# Fitting a minibinder to peptide deformylase

How can one small protein satisfy both an oily pocket and an acidic, water-loving stretch of chain? This site on peptide deformylase from Pseudomonadota presents both, along with exposed backbone groups that can form hydrogen bonds. Every structure here is a computer model, and computation, not experiment, decides whether a change strengthens, weakens or preserves binding.

Target sequence: MAIRRILTIDNAPDLAILKQVSKPVAVVDDAVRALMDDMLDTMYDAPGIGLAAVQIGELQRVVVMDLGDGPAPEGSEPAAEGEVENEDTPRVPNPRFFVNPEVLWASDETFCYEEGCLSIPEYFDEVERPARVRVAYLDRAGARIEEEIEGLYAVCFQHELDHLNGVLFIDHLSRLRRDRAMSKVKKTMRLREDA

Starting binder, 91 residues: GNEKINLRPYGFVRINFEYEDGEKEELVARVWFNKKDGTFRFLAEYEGKYFRMRLSKDSTNDKLIELFRKLAKAIGKTAKRVVYEYELAKM

Folding the sequences together gives this model.
């Protein structure tokens, strides 16, 4: 398990990789699961709620995600407001794994969400996406899953799937906003190098 | 202060502790909003253990700071100073 470098759009070689279409995975094997483990550790360290393999330079159709929405233990009650729940049986984290993800159907109704990306640090903007989608993917064990999703889960899934197709969330924005995003990322990364 | 907390429906809080023994430490907690009860929910990880918290959207910043002091106590520390910064979620 290792923390991997996240590619960023201010770096021309990184951007060239981020714009490529990732290749399907033939078999969910131990190598793919090891990649997923590296991706998950990298995502948590950043921190993020989702990561596509291409963001660490791996051109495979693999996505990891954790929205912190795991189920409560049966019979549990959350801590009182303003208190810390100090039980050893947490229901989170809730990592999810997606291999060869695809959208089978998308609603006409849309949802607008202020998105950010680990490859575009310190820039956030509103992106409009289908509010509900039916999706298919292989899980960590290689089993095919098909489900309908909505809300933040649907937003994150579509964001990460875009990465696998070489599409960044800023590609959904007007040219003016996209140019602003590029300028801000370059400034942010320059300041990080000078620190 | 006594101002209302200003968090968004999903993101992270970066919590910087200064403990009574002088040690400094940073924890990152996931934050999300639960529409059913009008609370912000927090999930922090420390040394492989998970800590859940919630606070009404109408709470003051002082109440959020006090909650994070309780988080320090839950991990076996006593916080002298607590500051935090909210960050939007990244994908």
């Amino acid at each position: 398990m290792a923390i991997r470098r996240i590619l960023t759009i201010d770096n021309a070689p990184d951007l060239a990789i981020l714009k490529q279409v990732s290749k399907p995975v033939a078999v969910v094997d131990d190598a793919v699961r090891a990649l997923m483990d590296d991706m998950l550790d990298t995502m948590y360290d950043a921190p993020g709620i989702g990561l596509a393999a291409v963001q660490i330079g791996e051109l495979q159709r693999v996505v990891v995600m954790d929205l912190g929405d795991g189920p409560a233990p049966e019979g549990s009650e959350p801590a009182a407001e303003g208190e810390v729940e100090n039980e050893d049986t947490p229901r989170v984290p809730n990592p999810r794994f997606f291999v060869n993800p695809e959208v089978l159907w998308a609603s006409d109704e849309t949802f607008c969400y202020e998105e950010g990306c680990l490859s575009i640090p310190e820039y956030f903007d509103e992106v409009e996406r289908p509010a509900r989608v039916r999706v298919a993917y292989l899980d960590r064990a290689g089993a095919r899953i098909e489900e309908e999703i909505e809300g933040l889960y649907a937003v994150c899934f579509q964001h990460e799937l875009d990465h696998l197709n070489g599409v960044l969330f800023i590609d959904h924005l007007s040219r003016l906003r996209r140019d602003r995003a590029m300028s801000k990322v370059k400034k942010t990364m320059r300041l990080r190098e000078d620190a | 202060g006594n101002e209302k907390i200003n968090l968004r429906p999903y993101g992270f809080v970066r919590i910087n502790f200064e403990y009574e023994d002088g040690e400094k430490e940073e924890l990152v907690a996931r934050v999300w909003f639960n529409k059913k009860d009008g609370t912000f929910r927090f999930l922090a990880e420390y040394e492989g253990k998970y800590f859940r918290m919630r606070l009404s959207k109408d709470s003051t910043n002082d109440k959020l700071i006090e909650l994070f002091r309780k988080l320090a106590k839950a991990i076996g520390k006593t916080a002298k100073r607590v500051v935090y910064e909210y960050e939007l979620a990244k994908m």

In the starting model, the binder's terminal Met91 sits among target Ile49, Val155, Cys156 and His159, while its fourth strand pairs with the target's backbone at Gly82 and Glu85. Each mutant is built on, and compared with, the best design so far, called the template. Replacements are always in the binder.

## Tyr10Trp and Lys70Arg

Problem: Tyr10, in the first strand, rests against target Ile49, Leu67 and Leu152 and hydrogen-bonds to the Leu67 backbone. Helical Lys70 bonds to the target's Gly82 backbone and forms a salt bridge with Glu83. Would Tyr10Trp with Lys70Arg loosen the binder's grip?

Solution: No, the predicted grip stays about the same, and the template stands. Trp10 retains only target Leu152, although binder Trp32 gains target Asp69. Arg70 reproduces both lysine interactions, as its long, positive side chain would suggest.

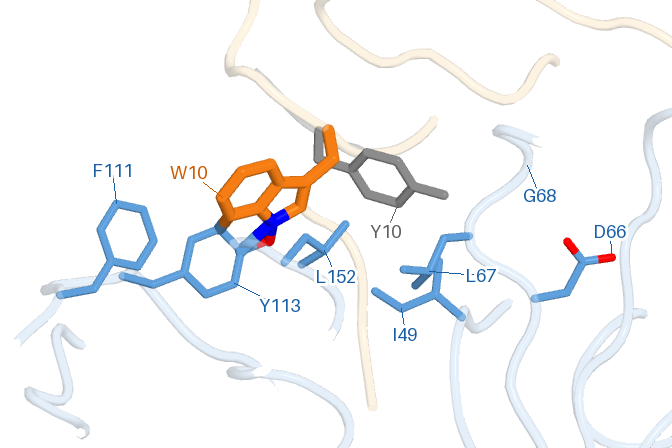
Tyr10Trp near target Ile49, Leu67 and Leu152, with the old side chain gray, the new one orange and target residues blue. The close-ups each come from a single predicted structure, whose polar contacts are dashed; only those that persist from model to model count as bonds in the text.

## Arg8Lys and Ala74Ser

Problem: Arg8, in a loop, pairs its charge with target Glu114, and helical Ala74 touches target Val84. Do Arg8Lys and Ala74Ser make a better binder?

Solution: No, mutant and template are predicted to be on par, so neither replacement is kept. Both new residues only graze their former partners, which suggests that neither contact is essential.

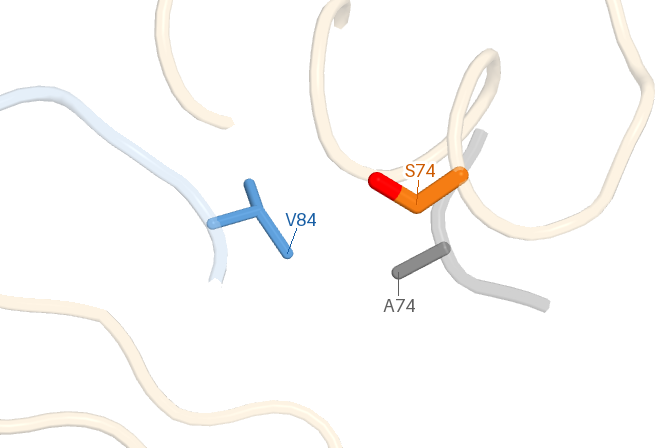
Ala74Ser beside target Val84.

## Leu43Trp, Ala44Val and Ala89Pro

Problem: Leu43 and Ala44, in the third strand, make no lasting target contact, while Ala89, in the tail loop, lies against target Ile49. If we introduce Leu43Trp, Ala44Val and Ala89Pro, should we expect improvement?

Solution: Yes, improvement is expected, and this mutant becomes the template. Trp43 reaches target Arg91 and Pro93, Val44 makes no steady contact, and Pro89 stays on Ile49. Binder Tyr10 loses target Ile49 and Leu67. The broad tryptophan ring may add useful packing and proline may stiffen the tail, but the credit cannot be divided.

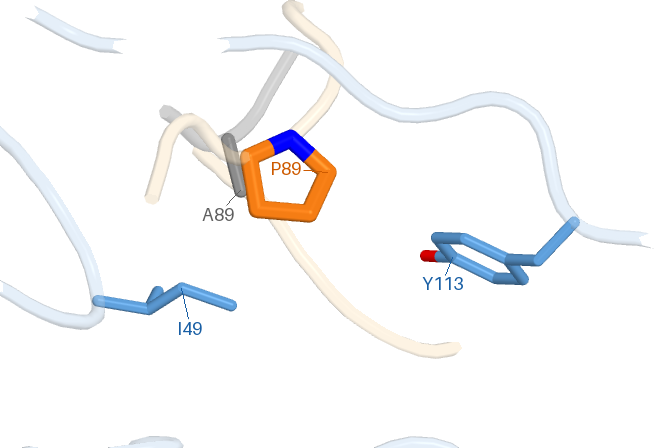
Ala89Pro near target Ile49 and Tyr113.

## Asp62Glu

Problem: Asp62 sits in the helix without a steady target partner. Does Asp62Glu enhance affinity?

Solution: No, predicted affinity is comparable, and Asp62 stays. Glu62 also finds no partner, though binder Lys90 picks up target Cys117. Conserving a charge away from the interface probably changes little.

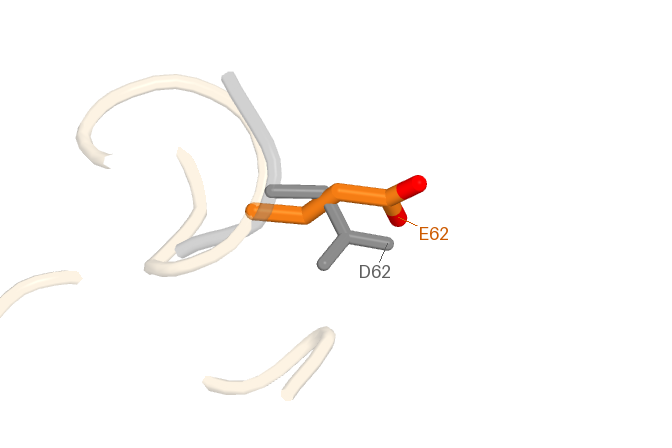
Asp62Glu, with no target residue near enough to draw.

## Arg54Lys, Lys70Ala and Leu88Val

Problem: Arg54, in the fourth strand, contacts target Ala79, Glu81 and Gly82. Lys70 holds target Gly82 and Glu83, and Leu88 in the tail leans on target Glu114 and Phe124. Do Arg54Lys, Lys70Ala and Leu88Val favor binding or disfavor it?

Solution: The prediction disfavors them, and the template remains. Lys54 and Val88 preserve their predecessors' contacts, but Ala70 can form neither the hydrogen bond nor the salt bridge. Binder Met91 also loses target Val155 and its bonds to Leu118 and His159, while gaining one to Gln55. Either the lost charge pair or the disturbed tail could be responsible.

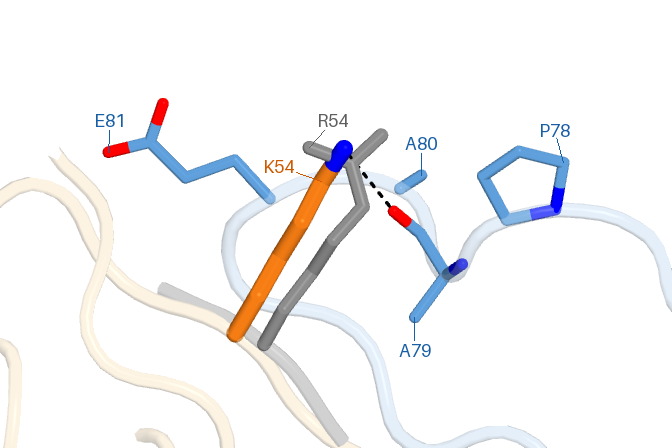
Arg54Lys beside target Pro78, Ala79, Ala80 and Glu81.

## Trp43Val and Lys70Ser

Problem: Trp43 covers target Arg91 and Pro93, and Lys70 binds target Gly82 and Glu83. Would a mutant carrying Trp43Val and Lys70Ser lose grip?

Solution: Yes, its modelled grip loosens, and it is set aside. Val43 has no lasting contact, and Ser70 merely brushes target Val84. Both side chains seem too short for the old partners, though their separate costs are unknown.

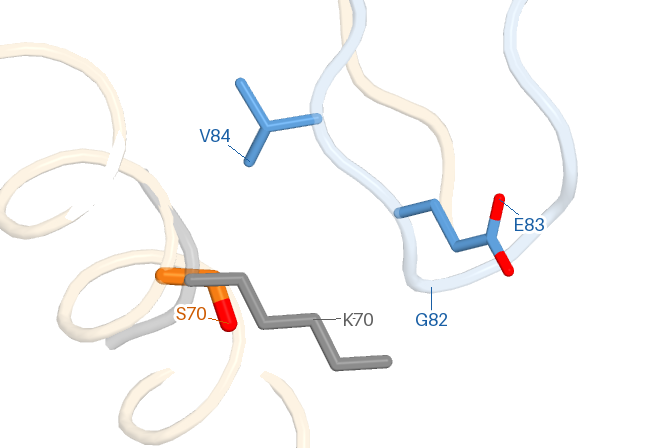
Lys70Ser near target Gly82, Glu83 and Val84.

## Leu71Met

Problem: Leu71, in the helix, is one of several nonpolar binder residues around target Val84. Is the Leu71Met mutant a better binder than the template?

Solution: No, the two are computed to be on par, and Leu71 stays. Met71 still meets Val84, and binder Tyr50 adds target Thr89. A flexible, oily side chain of similar size apparently serves equally well.

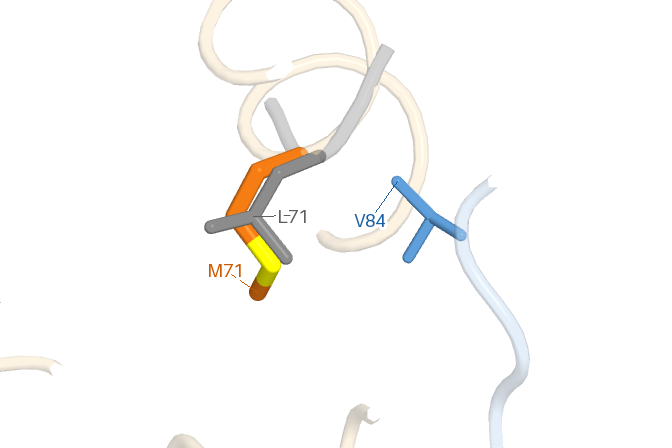
Leu71Met against target Val84.

## Tyr10Lys, Phe12Leu and Tyr50Trp

Problem: Tyr10 touches target Leu152, and its strand neighbor Phe12 spans target Pro47, Gly48 and Ile49. Tyr50, in the fourth strand, pairs with the target's Glu87 backbone and rests on Pro90. Should we expect improvement from Tyr10Lys, Phe12Leu and Tyr50Trp?

Solution: No, a decline is expected, so none is kept. Lys10 only skims the target, Leu12 retains just Pro47, and Trp50 keeps its contacts while adding target Arg91. Losing two neighboring rings may weaken packing, and lysine's charge seems ill suited to target Leu152.

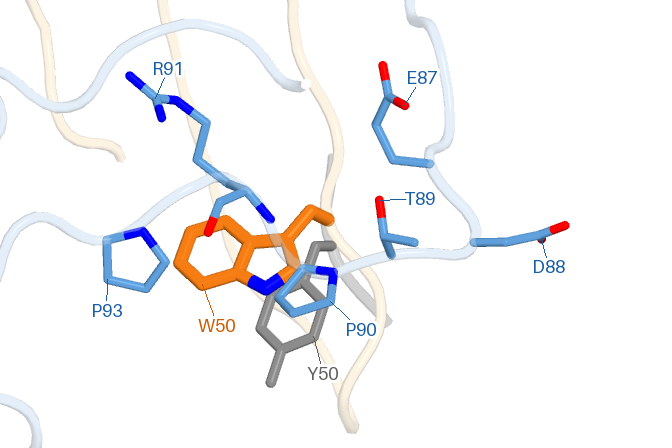
Tyr50Trp near target Glu87, Pro90 and Arg91.

## Phe12Met and Phe51Trp

Problem: Phe12 lies across target Pro47, Gly48 and Ile49, while Phe51, in the fourth strand, meets target Val84 and Asn86. Do Phe12Met and Phe51Trp enhance affinity?

Solution: No, modelled affinity is comparable, and the template is unchanged. Met12 keeps only Pro47, while the larger Trp51 adds target Glu85. The effects may cancel, or both may be small. Since Met12 sheds the same contacts as Leu12, that loss need not cause a decline.

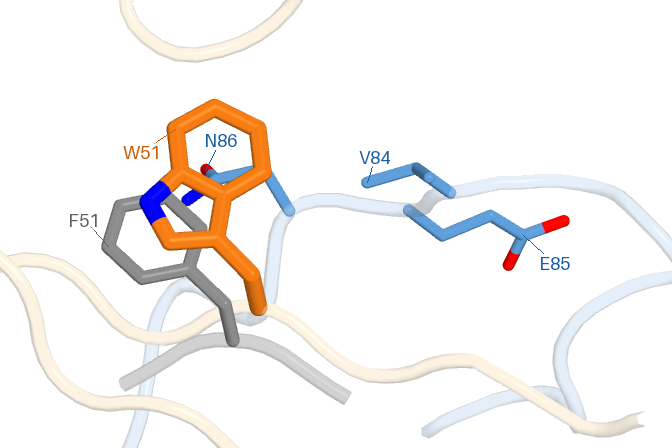
Phe51Trp alongside target Val84, Glu85 and Asn86.

## Phe17Tyr

Problem: Phe17, in the first strand, has no sustained contact with the target. Does Phe17Tyr, which adds a hydroxyl group, favor binding or disfavor it?

Solution: It is predicted to favor binding, and this mutant becomes the template. Tyr17 has no target partner either, so its own contacts cannot explain the gain. Elsewhere, binder Tyr10, Arg54 and Lys90 gain target Leu67, Pro78 and Cys117, respectively, perhaps through a subtle shift in the binder's fold.

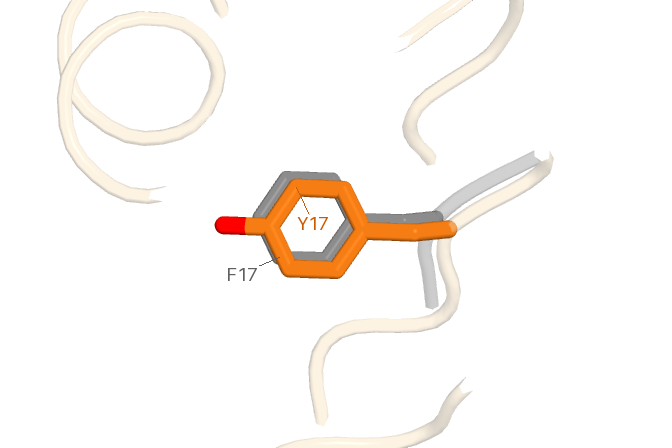
Phe17Tyr, with no target residue close enough to show.

## Arg8Tyr and Leu88His

Problem: Arg8 forms a salt bridge with target Glu114, and Leu88 nestles against Glu114 and target Phe124. Would Arg8Tyr with Leu88His loosen the grip?

Solution: Yes, the predicted grip weakens, and both are dropped. Tyr8 makes no steady contact. His88 keeps Phe124 but trades packing against Glu114 for a bond to its backbone. The salt bridge was already dispensable with Lys8, so polar histidine or bulky tyrosine may simply fit poorly.

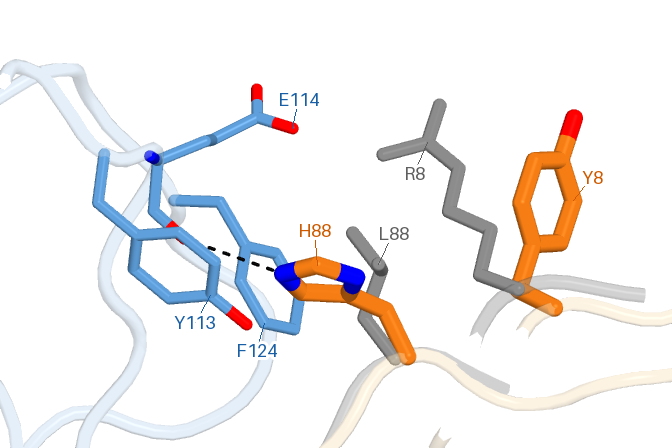
Leu88His and Arg8Tyr near target Tyr113, Glu114 and Phe124.

## Phe51Val, Leu71Arg and Lys90Val

Problem: Phe51 and Leu71 both press on target Val84. Lys90 bonds backbone to backbone with target Ile49, lies along Gly116, Cys117, Leu118 and Phe124, and pairs with Glu122, although the target's positive Arg192 is nearby. Do Phe51Val, Leu71Arg and Lys90Val make a better binder?

Solution: No, the mutant is predicted to be far poorer and is discarded. It cannot be placed reliably on the target, so there are no new contacts to read. Plausibly, a smaller side chain and a charge spoil the oily cluster around Val84, while Val90 lacks lysine's reach and charge.

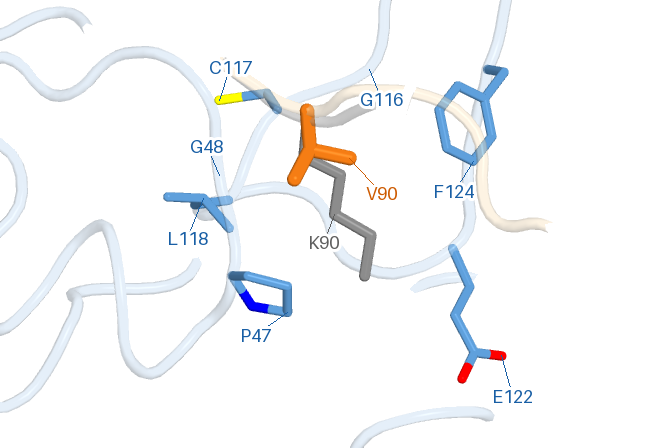
Lys90Val near target Gly116, Cys117, Leu118, Glu122 and Phe124.

## Arg30Leu and Leu55Val

Problem: Arg30, in the second strand, touches target Tyr44 and Pro93 and hydrogen-bonds to the backbone at Gly48 and Asp66. Leu55, in the fourth strand, only brushes target Glu81 and Gly82. Should Arg30Leu and Leu55Val improve the binder?

Solution: No, expect a decline, which leaves the template in place. Leu30 touches only target Arg91, and Val55 remains marginal. Binder Tyr10, Phe12 and Trp32 lose contacts too. Leucine's side chain cannot donate hydrogen bonds, making Arg30Leu the likelier cause, though it is not tested alone.

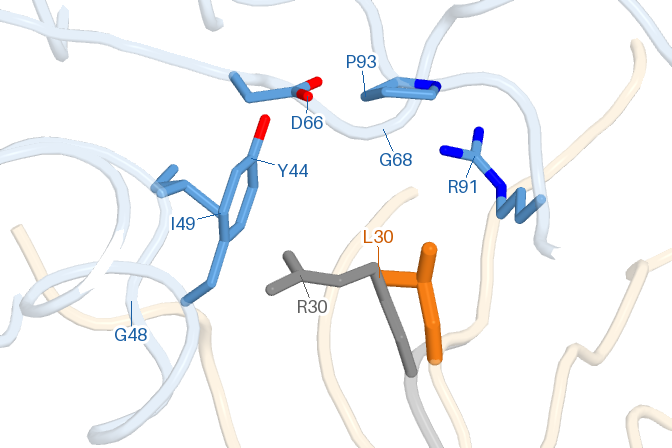
Arg30Leu near target Tyr44, Gly48, Asp66, Arg91 and Pro93.

## Arg8Gly and Phe33Leu

Problem: Arg8 pairs with target Glu114, while Phe33, in the second strand, just grazes target Asp69. Do Arg8Gly and Phe33Leu enhance affinity?

Solution: Yes, predicted affinity is enhanced, and this mutant becomes the template. Gly8 gives up the salt bridge, Leu33 still only grazes Asp69, and binder Arg52 and Arg54 each lose a contact. The contacts do not account for the gain, which might arise within the binder.

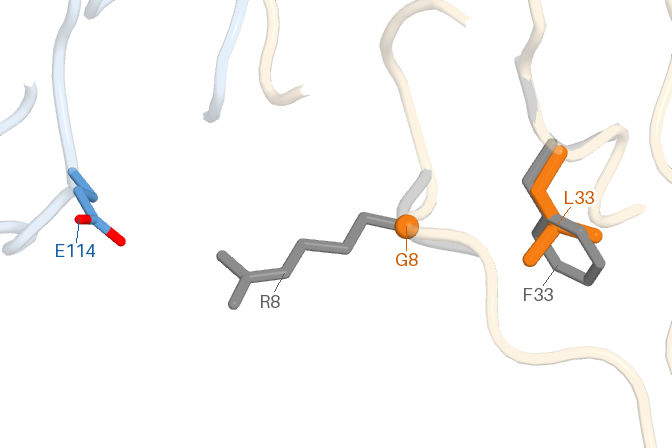
Phe33Leu and Arg8Gly, with target Glu114.

## Leu33Phe

Problem: Leu33 makes only glancing contact with target Asp69. Does Leu33Phe, with Gly8 retained, favor binding or disfavor it?

Solution: It is predicted to disfavor binding strongly, so Leu33 stays. Phe33 has no steady target contact, binder Arg30 loses target Tyr44, and binder Trp32 loses target Pro93. This isolates leucine's value, at least alongside Gly8. The smaller side chain may let its strand present those neighbors better.

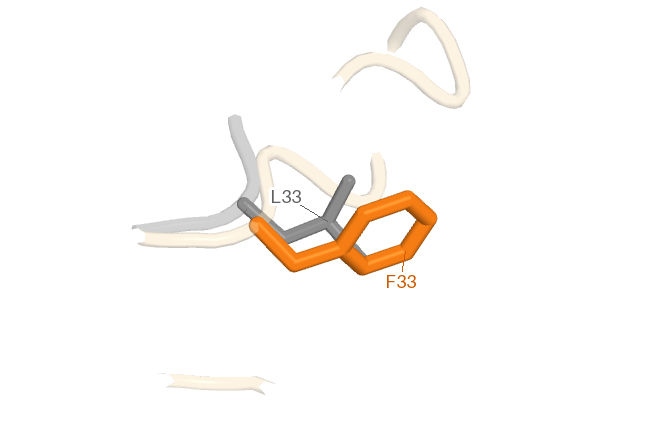
Leu33Phe, with no target residue within drawing distance.

## What this target wants

The best design carries Arg8Gly, Phe17Tyr, Phe33Leu, Leu43Trp, Ala44Val and Ala89Pro. It is predicted to bind far better than the starting design, with a confidently modelled interface.

Final binder: GNEKINLGPYGFVRINYEYEDGEKEELVARVWLNKKDGTFRFWVEYEGKYFRMRLSKDSTNDKLIELFRKLAKAIGKTAKRVVYEYELPKM

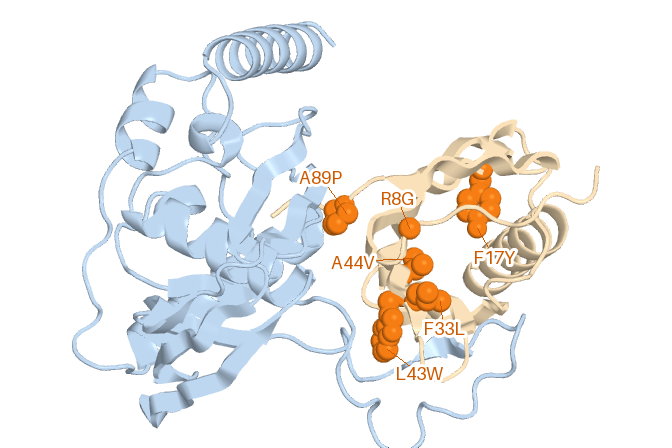
The whole final complex, with the target pale blue, the binder pale orange and side chains that differ from the start as orange spheres.

The predictions favor a binder anchored by both its tail and its fourth strand. In the tail, Met91, never varied, fills the pocket, supported by long, positive Lys90 and nonpolar Leu88 and Pro89. Binder residues 50, 52 and 54 pair with the target's backbone, while aromatic Phe51 and leucine or methionine at 71 help enclose target Val84.

Around these anchors, the models favor lysine or arginine at binder position 70 for target Glu83, Arg30 for the target's backbone carbonyls, a ring at 10, and Trp43 against target Pro93. Much of this evidence comes from combined replacements. The clearest single preferences, Tyr17 and Leu33, appear to act indirectly, and the salt bridge from position 8 is dispensable.

The predictions argue against phenylalanine at 33 alongside Gly8 and, less certainly, against short side chains at 30, 43, 70 or 90, histidine at 88, and a charge in the oily cluster around target Val84.